# Mutating an antibody Fv against a Mucorales RlpA-like protein

The surface this Fv covers is a patchwork of loops, short helical stretches and strands, with exposed hydrophobic side chains among polar and charged ones. It belongs to an RlpA-like double-psi beta-barrel domain-containing protein from Mucorales.

Target sequence: MRKRGGKSSGSTSGSFSGTGTWFIPSTEGGSEGACGGNNKDNAPIVAMNKEQYGDTSSKSQWCGKKLKITSGGKSTTATVTDACPECKKGDLDLTTAVFKKLGDLDKGVLDITWEVAGDD

Starting Fv: VH: QVQLQQSGAEVKKPGESLKISCEASGYSVAHLYVGWVRQMPGKGLEWMGIINIDRGKTRYSPPFQGQVTITADRSITTAYLEWSSLKASDTAMYYCARLYVLDNFYLLDPWGQGTLVTVSS VL: DIQMTQSPDSLAVSLGERATINCESSQTLFDEDDGEDKLAWYQQKPGQPPKLLISWLSPNESGVPDRFSGSGSGTSFTLTISSLQAEDVAVYYCQQYLDGYWTFGQGTRLEIK

Predicted starting complex, target first:
């Protein structure tokens, strides 16, 4: 009987791990992010993987949340403003402003862990 | 060394279709952005648009939206510029260039050698 | 849609003399998110593709000679060649890259006087 455990998908709590990539919002189709705002190229923002974001044509429960993202002992914060349809669960697509605080842009990918900033 | 190699010069008639290419070598396909620039005879540089070769997503400069199609084949790290029906006013040199991100700067480096397209009746 | 206007359209400068090329944008190029002006300079020598000349980065990158320098902010920018060399004969373009609506200036042709 799954009454207490019926909600696990779409949770915004906890710690996650995956691959961090980077993108340039203005070079992607349409200027409006999935969360409804215009994403600036150098803003500290993140596009959430589709599995956790949910329906990418609408505003997610993740929108506006600040994430603490860690890779290789370095950490930074970024705000969820978009969805990444190509990304798998646990993955994040980061603006260059975020990615470069965690590793070299030339590497293209990072192993990341992340959580909602201030999440216990 | 990273390089962009463009397809050869084209001589076409109005109404014909055309697809020219820009092959990137020495790059991982990850985060490979290629832009297209038109230079009409005796004129300056005009930004046409850009593609993320890895993801196939594009952004067009407004004057070129609906006038050309930018596509890619990620398996051979190649971007394309395509016309369904050429006009004489499409006569120009077409350059591709890679978007190079350095710190906070988005720069076009390197450039391809150019593809001359001549459209005449 | 940010318009970029260069001046002069052409100039002739004697070898070893200073050349100055100006670029004006119709809107500020300052990006408040990272505190940088989003402008670059390109050089196109006769018969060649354009070549990146200057971002606001260290002159030790990409083999650009020390005689080239950029200055300015907001809407007004200047490319200076402190001592003109024969190989500097080219058309110079400024280019803005704020938020993906990238545009070039019309170009400034530099010749030897």
């Amino acid at each position: 009987m799954r009454k207490r455990g019926g909600k696990s998908s779409g949770s915004t709590s906890g710690s996650f791990s995956g691959t961090g990539t980077w993108f340039i919002p203005s070079t992607e189709g349409g200027s409006e992010g999935a969360c409804g705002g215009n994403n600036k190229d150098n803003a500290p923002i993140v596009a959430m993987n589709k599995e956790q974001y949910g329906d990418t044509s609408s505003k997610s429960q993740w929108c506006g949340k600040k994430l603490k993202i860690t890779s290789g002992g370095k950490s930074t914060t970024a705000t969820v403003t978009d969805a990444c349809p190509e990304c798998k669960k646990g993955d994040l697509d980061l603006t260059t402003a975020v990615f470069k605080k965690l590793g070299d842009l030339d590497k293209g990918v990072l192993d990341i862990t992340w959580e909602v900033a201030g999440d216990d | 060394q990273v390089q962009l190699q463009q397809s050869g010069a084209e001589v076409k008639k109005p109404g014909e279709s055309l697809k020219i290419s820009c092959e990137a070598s020495g790059y991982s396909v990850a985060h490979l952005y290629v832009g297209w620039v038109r230079q009409m005879p005796g004129k300056g540089l005009e930004w046409m648009g850009i593609i993320n070769i890895d993801r196939g997503k594009t952004r067009y400069s407004p004057p070129f939206q609906g006038q050309v199609t930018i596509t890619a084949d990620r398996s051979i790290t190649t971007a394309y510029l395509e016309w369904s029906s050429l006009k004489a006013s499409d006569t120009a040199m077409y350059y591709c260039a890679r978007l190079y991100v350095l710190d906070n700067f988005y720069l076009l480096d390197p450039w391809g050698q150019g593809t001359l397209v001549t459209v005449s009746s | 849609d940010i318009q970029m206007t260069q001046s002069p359209d052409s100039l002739a400068v004697s070898l070893g003399e200073r050349a100055t090329i100006n670029c004006e944008s119709s809107q500020t190029l300052f990006d408040e998110d990272d505190g940088e002006d989003k402008l670059a300079w390109y050089q196109q020598k006769p018969g060649q593709p354009p070549k990146l000349l200057i971002s606001w980065l260290s002159p030790n990158e990409s083999g650009v000679p020390d005689r080239f320098s950029g200055s300015g902010s907001g809407t007004s920018f200047t490319l200076t060649i402190s001592s003109l060399q024969a190989e500097d004969v080219a058309v110079y373009y400024c280019q803005q890259y704020l938020d993906g609506y990238w545009t070039f200036g019309q170009g400034t042709r530099l010749e030897i006087k």

All structures and mutation effects here are computed predictions, not measurements. Numbering is sequential along each chain, without an antibody scheme. Binder residues carry VH or VL, and unprefixed residues are the target's. Each mutant is built on the best design so far, called the template.

## 1. VH p.Arg59Gly + VL p.Asp33Ser

VH Arg59, in CDR-H2, lies against target Ser26 and Thr27 and hydrogen-bonds to the Ser26 backbone. VL Asp33, in CDR-L1, rests on Ala43. Compared with the template, the pair produces roughly equivalent predicted binding and is not kept.

Both replacements only graze the target, while a salt bridge to Lys100 passes from VH Asp103 to VL Asp34. Neither original side chain seems essential.

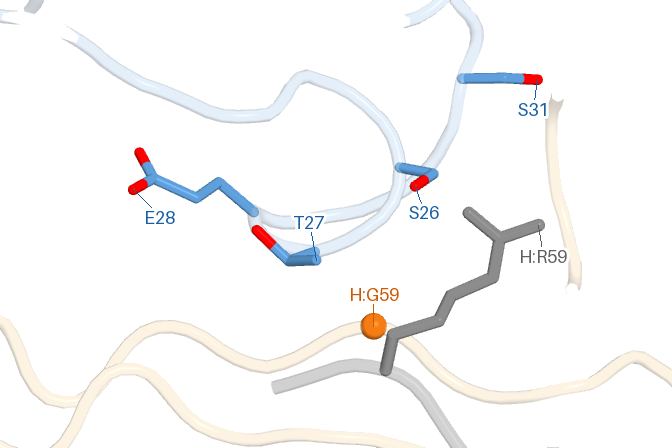
VH p.Arg59Gly, with the old side chain gray, the new residue orange, and target Ser26, Thr27, Glu28 and Ser31 blue. Each close-up shows one of several predicted models, with close polar atoms joined by dashes; a bond that most other predictions lack is treated as absent in the text.

## 2. VH p.Thr58Lys + VL p.Gly100Tyr

VH Thr58 makes a backbone-to-backbone hydrogen bond with Gly29, and VL Gly100, in CDR-L3, brushes Ser26. For this mutant, predicted binding strength shrinks sharply.

No reliable pose emerges. A tyrosine may not fit where glycine sits, though the lysine could also be responsible.

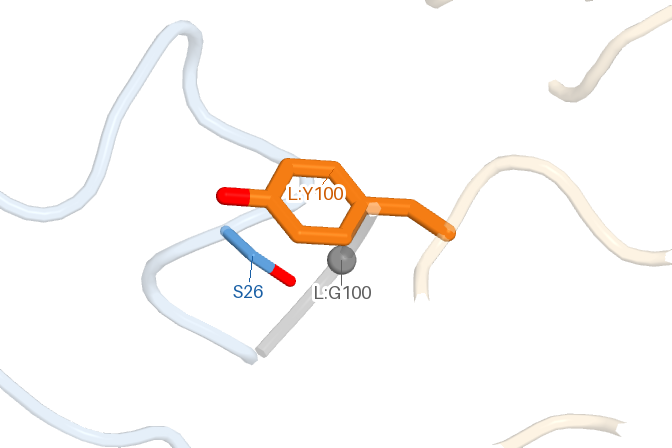
VL p.Gly100Tyr beside target Ser26.

## 3. VH p.Tyr106Glu + VL p.Asp34Gln

VH Tyr106, in CDR-H3, contacts Ile24 and Asp41 and hydrogen-bonds to Asn42, Thr96 and the Asp41 backbone. VL Asp34 also bonds to Asn42. Modelled binding is greatly diminished by these mutations.

The complex cannot be placed with confidence. Plausibly, glutamate both sacrifices the ring's packing and brings negative charge toward Asp41.

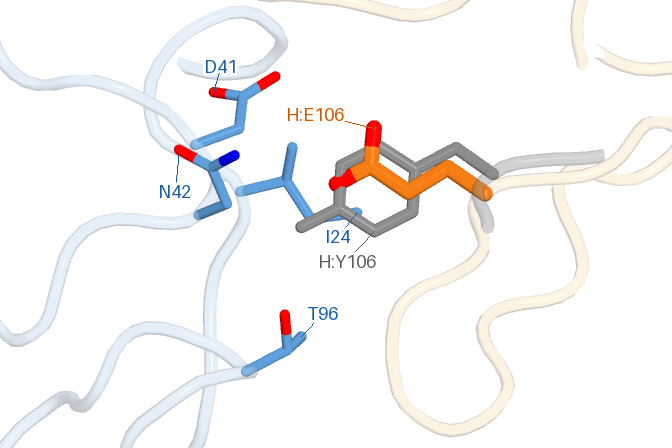
VH p.Tyr106Glu with target Ile24, Asp41, Asn42 and Thr96.

## 4. VH p.Tyr33His + VL p.Lys38Thr

VH Tyr33, in CDR-H1, covers Trp22, Ile24 and Thr27, while VL Lys38 just reaches Asn42. Against the template, this pair gives about the same computed binding, so the template stays.

Histidine keeps only Thr27, now with a hydrogen bond, and threonine makes no lasting contact. VL Tyr97 gains bonds to Ser26 and Asp41, perhaps offsetting contacts lost here and in CDR-H2.

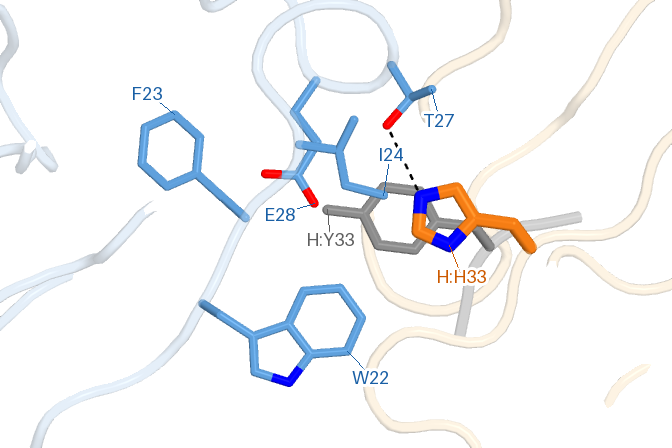
VH p.Tyr33His near target Trp22, Ile24 and Thr27.

## 5. VH p.Leu99Arg + VL p.Gly100Arg

VH Leu99, in CDR-H3, sits against Ile24, and VL Gly100 lightly touches Ser26. With both arginines, expected binding strength falls steeply.

There is no trustworthy pose to inspect. A long, charged side chain probably suits neither a hydrophobic contact nor a glycine-sized space.

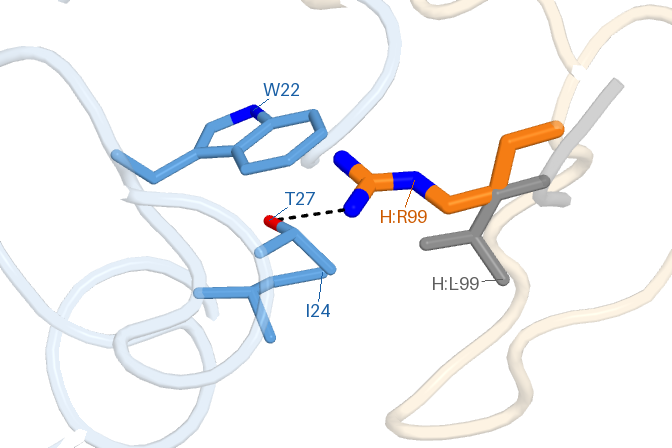
VH p.Leu99Arg with target Trp22, Ile24 and Thr27.

## 6. VH p.Asn104Gly + VL p.Asp33Tyr

Here the mutations replace VH Asn104, a CDR-H3 residue hydrogen-bonded to Lys100, and VL Asp33, which rests on Ala43. Predicted binding is greatly enhanced, and this mutant becomes the template.

VL Tyr33 spreads across Lys40, Asn42, Ala43 and Pro44, and the VH Gly104 backbone bonds to Asn42. VL Tyr97 gains bonds to Ser26 and Asp41, although some CDR-H2 contacts go. The broad ring and small glycine may together seat the Fv more closely on this target loop, but their contributions cannot be separated.

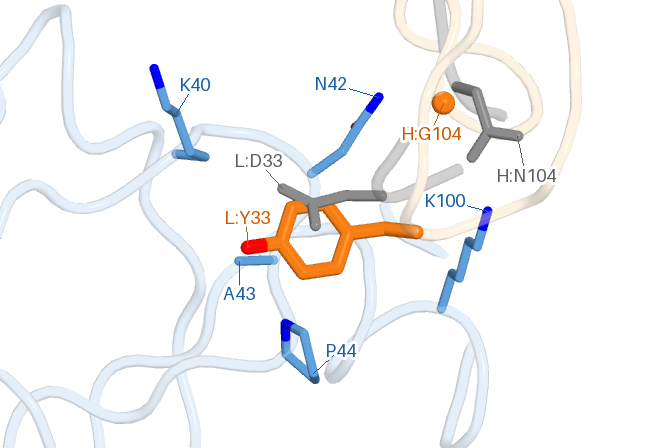
VL p.Asp33Tyr + VH p.Asn104Gly with target Lys40, Asn42, Ala43, Pro44 and Lys100.

## 7. VH p.Tyr106Ala + VL p.Tyr97Leu

VH Tyr106 links Ile24, Asp41, Asn42 and Thr96. VL Tyr97, in CDR-L3, hydrogen-bonds to Ser26 and Asp41. Relative to the new template, replacing both produces much looser predicted binding.

Neither replacement holds a steady contact, and VL Asp99 lets go of Lys40 and Asp41. Smaller aliphatic groups apparently lack the reach and polarity needed here.

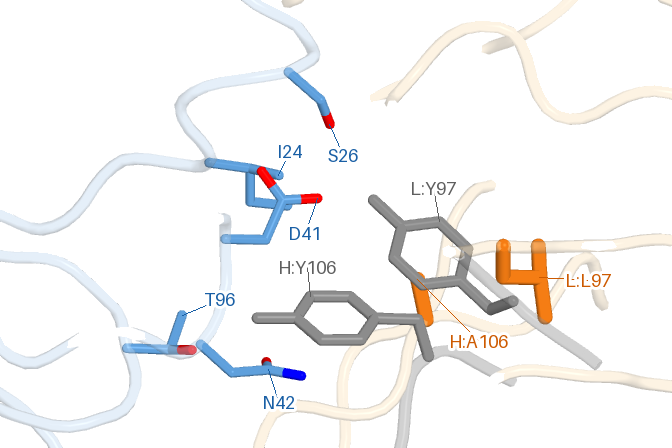
VH p.Tyr106Ala + VL p.Tyr97Leu among target Ile24, Ser26, Asp41, Asn42 and Thr96.

## 8. VH p.Ile50Ser + VL p.Gly100Leu

VH Ile50, in CDR-H2, skims Thr27, while the VL Gly100 backbone now bonds to Ser26 and Asp41. For this mutant, computed binding strength drops heavily.

The pose is unresolved. As with tyrosine and arginine at VL position 100, added bulk may prevent the backbone's close approach.

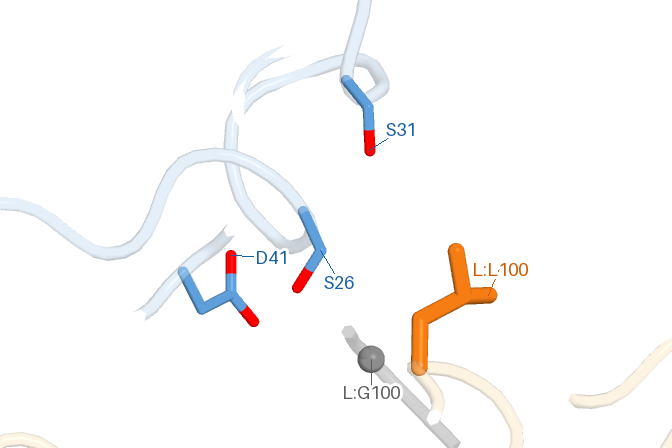
VL p.Gly100Leu laid onto the template's pose, with target Ser26, Ser31 and Asp41.

## 9. VL p.Asp31Glu + VL p.Gly100Ala

Each mutation adds a single carbon. VL Asp31, in CDR-L1, touches and hydrogen-bonds to Asn42, and VL Gly100 bonds to Ser26 and Asp41. Modelled binding is strongly diminished.

Glutamate still touches Asn42 without bonding, and alanine merely grazes Ser26 and Asp41. VH Gly104 and VH Tyr106 also lose their Asn42 bonds, suggesting a network that depends on exact spacing.

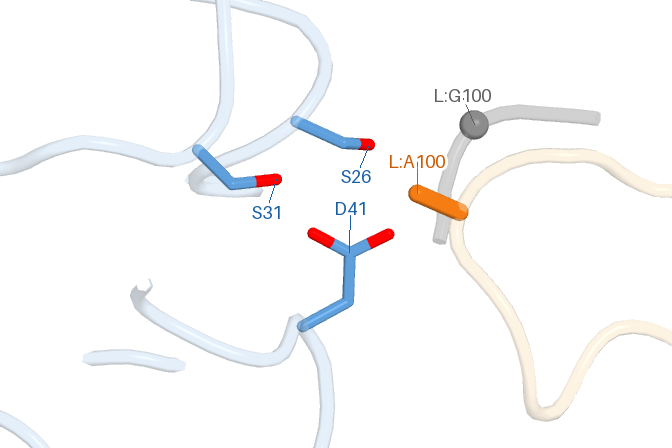
VL p.Gly100Ala beside target Ser26, Ser31 and Asp41.

## 10. VH p.Arg55Asp + VH p.Leu99Phe

VH Arg55, in CDR-H2, forms salt bridges with Glu28 and Asp93. VH Leu99 now only brushes Ile24. Compared with the template, the pair yields far looser predicted binding.

Phenylalanine does settle against Ile24, but aspartate lands near the like charges of Glu28 and Glu86. Trading attraction for repulsion is the likelier cause.

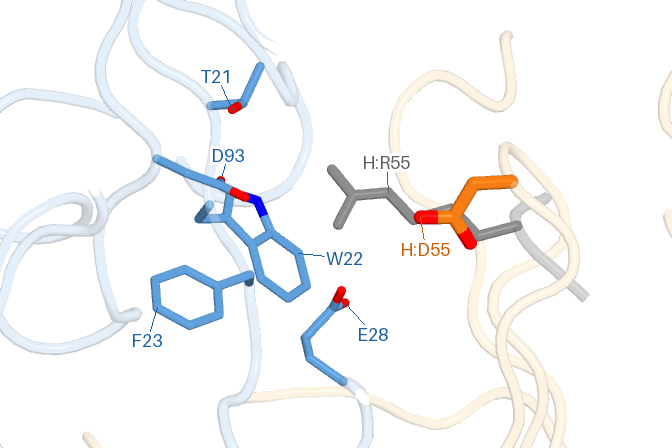
VH p.Arg55Asp with target Thr21, Trp22, Glu28 and Asp93.

## 11. VH p.Gly104Glu + VL p.Tyr97Ser

VH Gly104 bonds through its backbone to Asn42, and VL Tyr97 engages Ser26 and Asp41. For this mutant, expected binding strength shrinks greatly.

Glutamate scarcely reaches Lys100, the Asn42 bond disappears, and serine makes no stable contact. Serine's hydroxyl is probably on too short a side chain to replace tyrosine's.

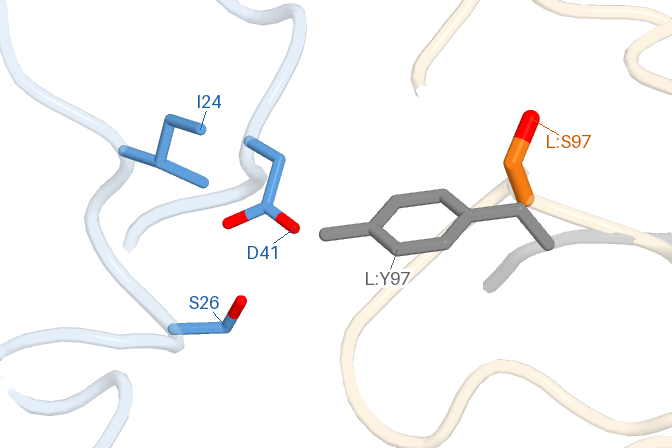
VL p.Tyr97Ser near target Ile24, Ser26 and Asp41.

## 12. VL p.Asp31Lys + VL p.Asp99Ser

VL Asp31 bonds to Asn42. VL Asp99, in CDR-L3, forms a salt bridge with Lys40 and bonds to the Asp41 backbone, despite that residue's like charge. Computed binding is severely diminished by the exchange.

No dependable pose results. Removing both acids and adding a lysine may make the light chain a poor match for the loop carrying Lys40.

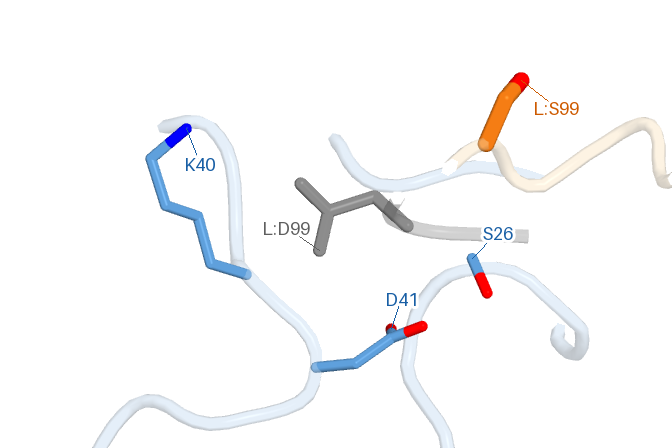
VL p.Asp99Ser with target Ser26, Lys40 and Asp41.

## 13. VH p.Leu99Val + VH p.Tyr106Leu

VH Leu99 grazes Ile24, while VH Tyr106 combines Ile24 packing with bonds to Asp41, Asn42 and Thr96. Against the template, these mutations produce much weaker modelled binding.

Valine loses touch, and the new leucine retains only Ile24. VH Val101 also leaves Thr96 and Leu105. Hydrophobicity alone seems unable to do the tyrosine's job.

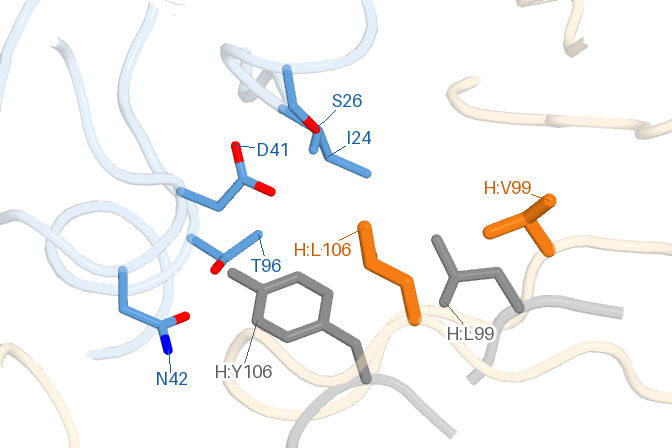
VH p.Tyr106Leu + VH p.Leu99Val with target Ile24, Asp41, Asn42 and Thr96.

## 14. VH p.Arg98Tyr + VL p.Asp31Gly

VH Arg98, at the base of CDR-H3, has no regular target contact, whereas VL Asp31 holds Asn42. For this mutant, predicted binding strength declines.

Neither new residue engages the target, and VH Gly104 loses its Asn42 bond. A loosened hold on Asn42 is a plausible cause, though an indirect effect on CDR-H3 shape is possible.

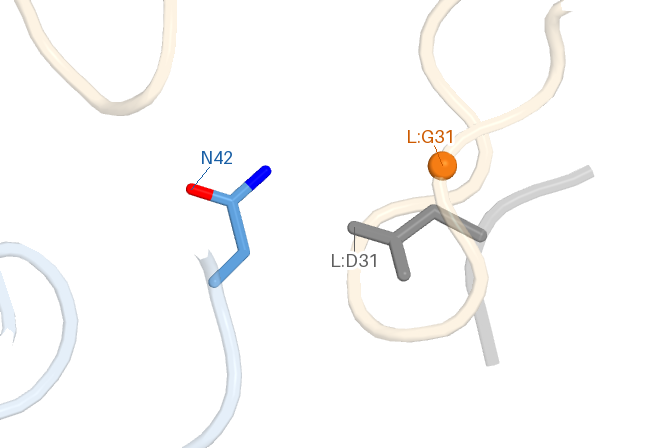
VL p.Asp31Gly beside target Asn42.

## 15. VL p.Asp31Asn + VL p.Tyr97Phe

These conservative mutations alter VL Asp31, bonded to Asn42, and VL Tyr97, bonded to Ser26 and Asp41. Expected binding is greatly diminished.

Asparagine bonds to the Asn42 backbone, but VH Gly104 and VH Tyr106 lose their Asn42 bonds. Phenylalanine makes none of tyrosine's hydrogen bonds. That suggests the hydroxyl matters, although the asparagine may share the blame.

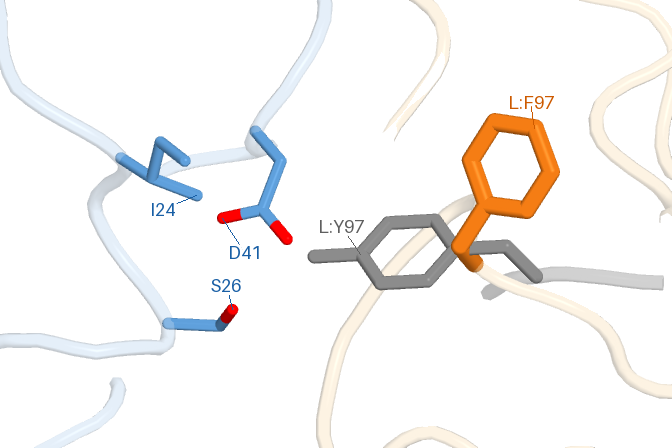
VL p.Tyr97Phe with target Ile24, Ser26 and Asp41.

## 16. VH p.Arg98Gly + VH p.Tyr106Ile

VH Arg98 makes no persistent contact, while VH Tyr106 reaches Ile24, Asp41, Asn42 and Thr96. Compared with the template, the pair produces looser computed binding.

Isoleucine lies against Ile24 and Asp41 without hydrogen bonding, which probably contributes. The contacts do not clearly explain why the loss is milder than in other mutants at this position.

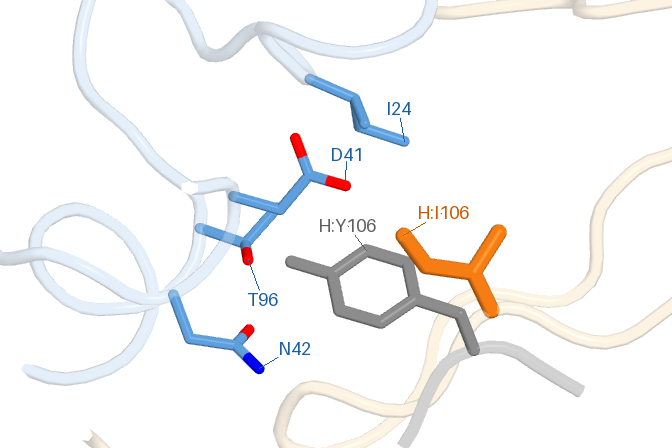
VH p.Tyr106Ile among target Ile24, Asp41, Asn42 and Thr96.

## 17. VH p.Ala30Thr + VH p.Asn52Arg

VH Ala30, in CDR-H1, has no stable partner, and VH Asn52, in CDR-H2, just reaches Glu28. For this mutant, predicted binding strength grows, and both mutations are kept.

Arginine forms salt bridges with Glu28 and Asp93, while threonine only brushes Lys107. VH Arg55 and VH Lys57 gain contacts with Glu86, and VH Tyr33 bonds to the Ile24 backbone. Extra positive charge at this acidic patch is the likely benefit, though the arginine is never tested alone.

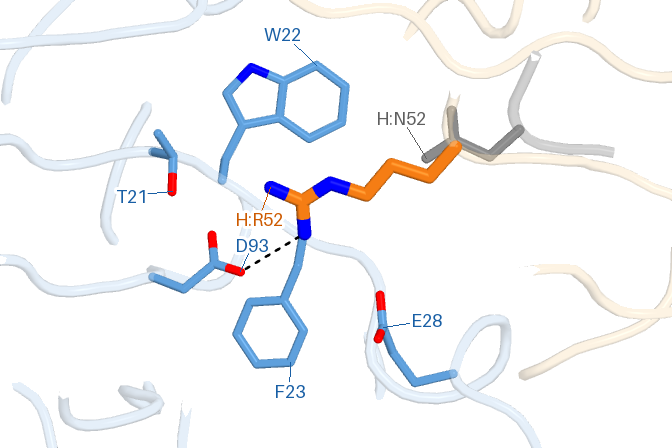
VH p.Asn52Arg with target Thr21, Trp22, Glu28 and Asp93.

## The final design and what the target wants

The best design overall is mutant 17, carrying VH p.Ala30Thr + VH p.Asn52Arg + VH p.Asn104Gly + VL p.Asp33Tyr. Its modelled interface is confident, and its predicted binding is far better than the starting Fv's.

Final Fv: VH: QVQLQQSGAEVKKPGESLKISCEASGYSVTHLYVGWVRQMPGKGLEWMGIIRIDRGKTRYSPPFQGQVTITADRSITTAYLEWSSLKASDTAMYYCARLYVLDGFYLLDPWGQGTLVTVSS VL: DIQMTQSPDSLAVSLGERATINCESSQTLFDEYDGEDKLAWYQQKPGQPPKLLISWLSPNESGVPDRFSGSGSGTSFTLTISSLQAEDVAVYYCQQYLDGYWTFGQGTRLEIK

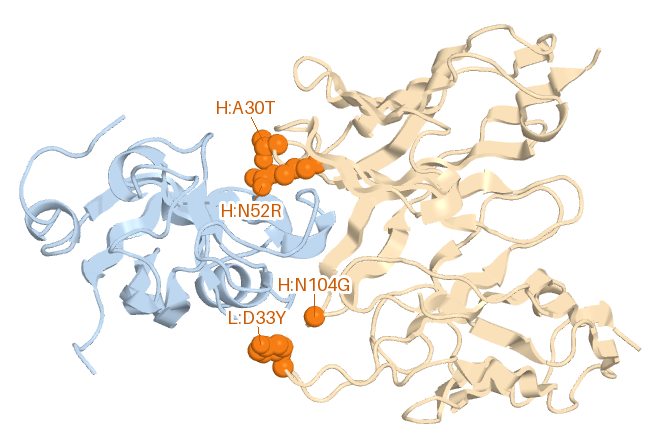
The whole final complex, with the target pale blue, the binder pale orange and side chains that differ from the start as orange spheres.

Because every mutation comes paired, preferences at single positions are inferences. Around target Ser26 and the Lys40 to Pro44 loop, the predictions favor side chains that both pack and hydrogen-bond: VH Tyr106, VL Tyr97, VL Asp31 and VL Asp99. They also favor a broad ring at VL position 33, and glycines at VH 104 and VL 100, where the backbone itself meets the target.

Opposite Glu28, Glu86 and Asp93, they favor positive charge from VH Arg52, VH Arg55 and VH Lys57. The hydrophobic patch at Trp22 and Ile24 stays covered by VH His31, VH Tyr33, VH Leu99 and VH Val101, although histidine appears tolerated at VH 33. VH 59 and VL 38 also seem permissive.

The predictions disfavor acid facing the acidic patch, added bulk at either glycine, and replacement of VH Tyr106 or VL Tyr97. Even conservative swaps look costly when they disturb the hydrogen bonds around target Asp41 and Asn42.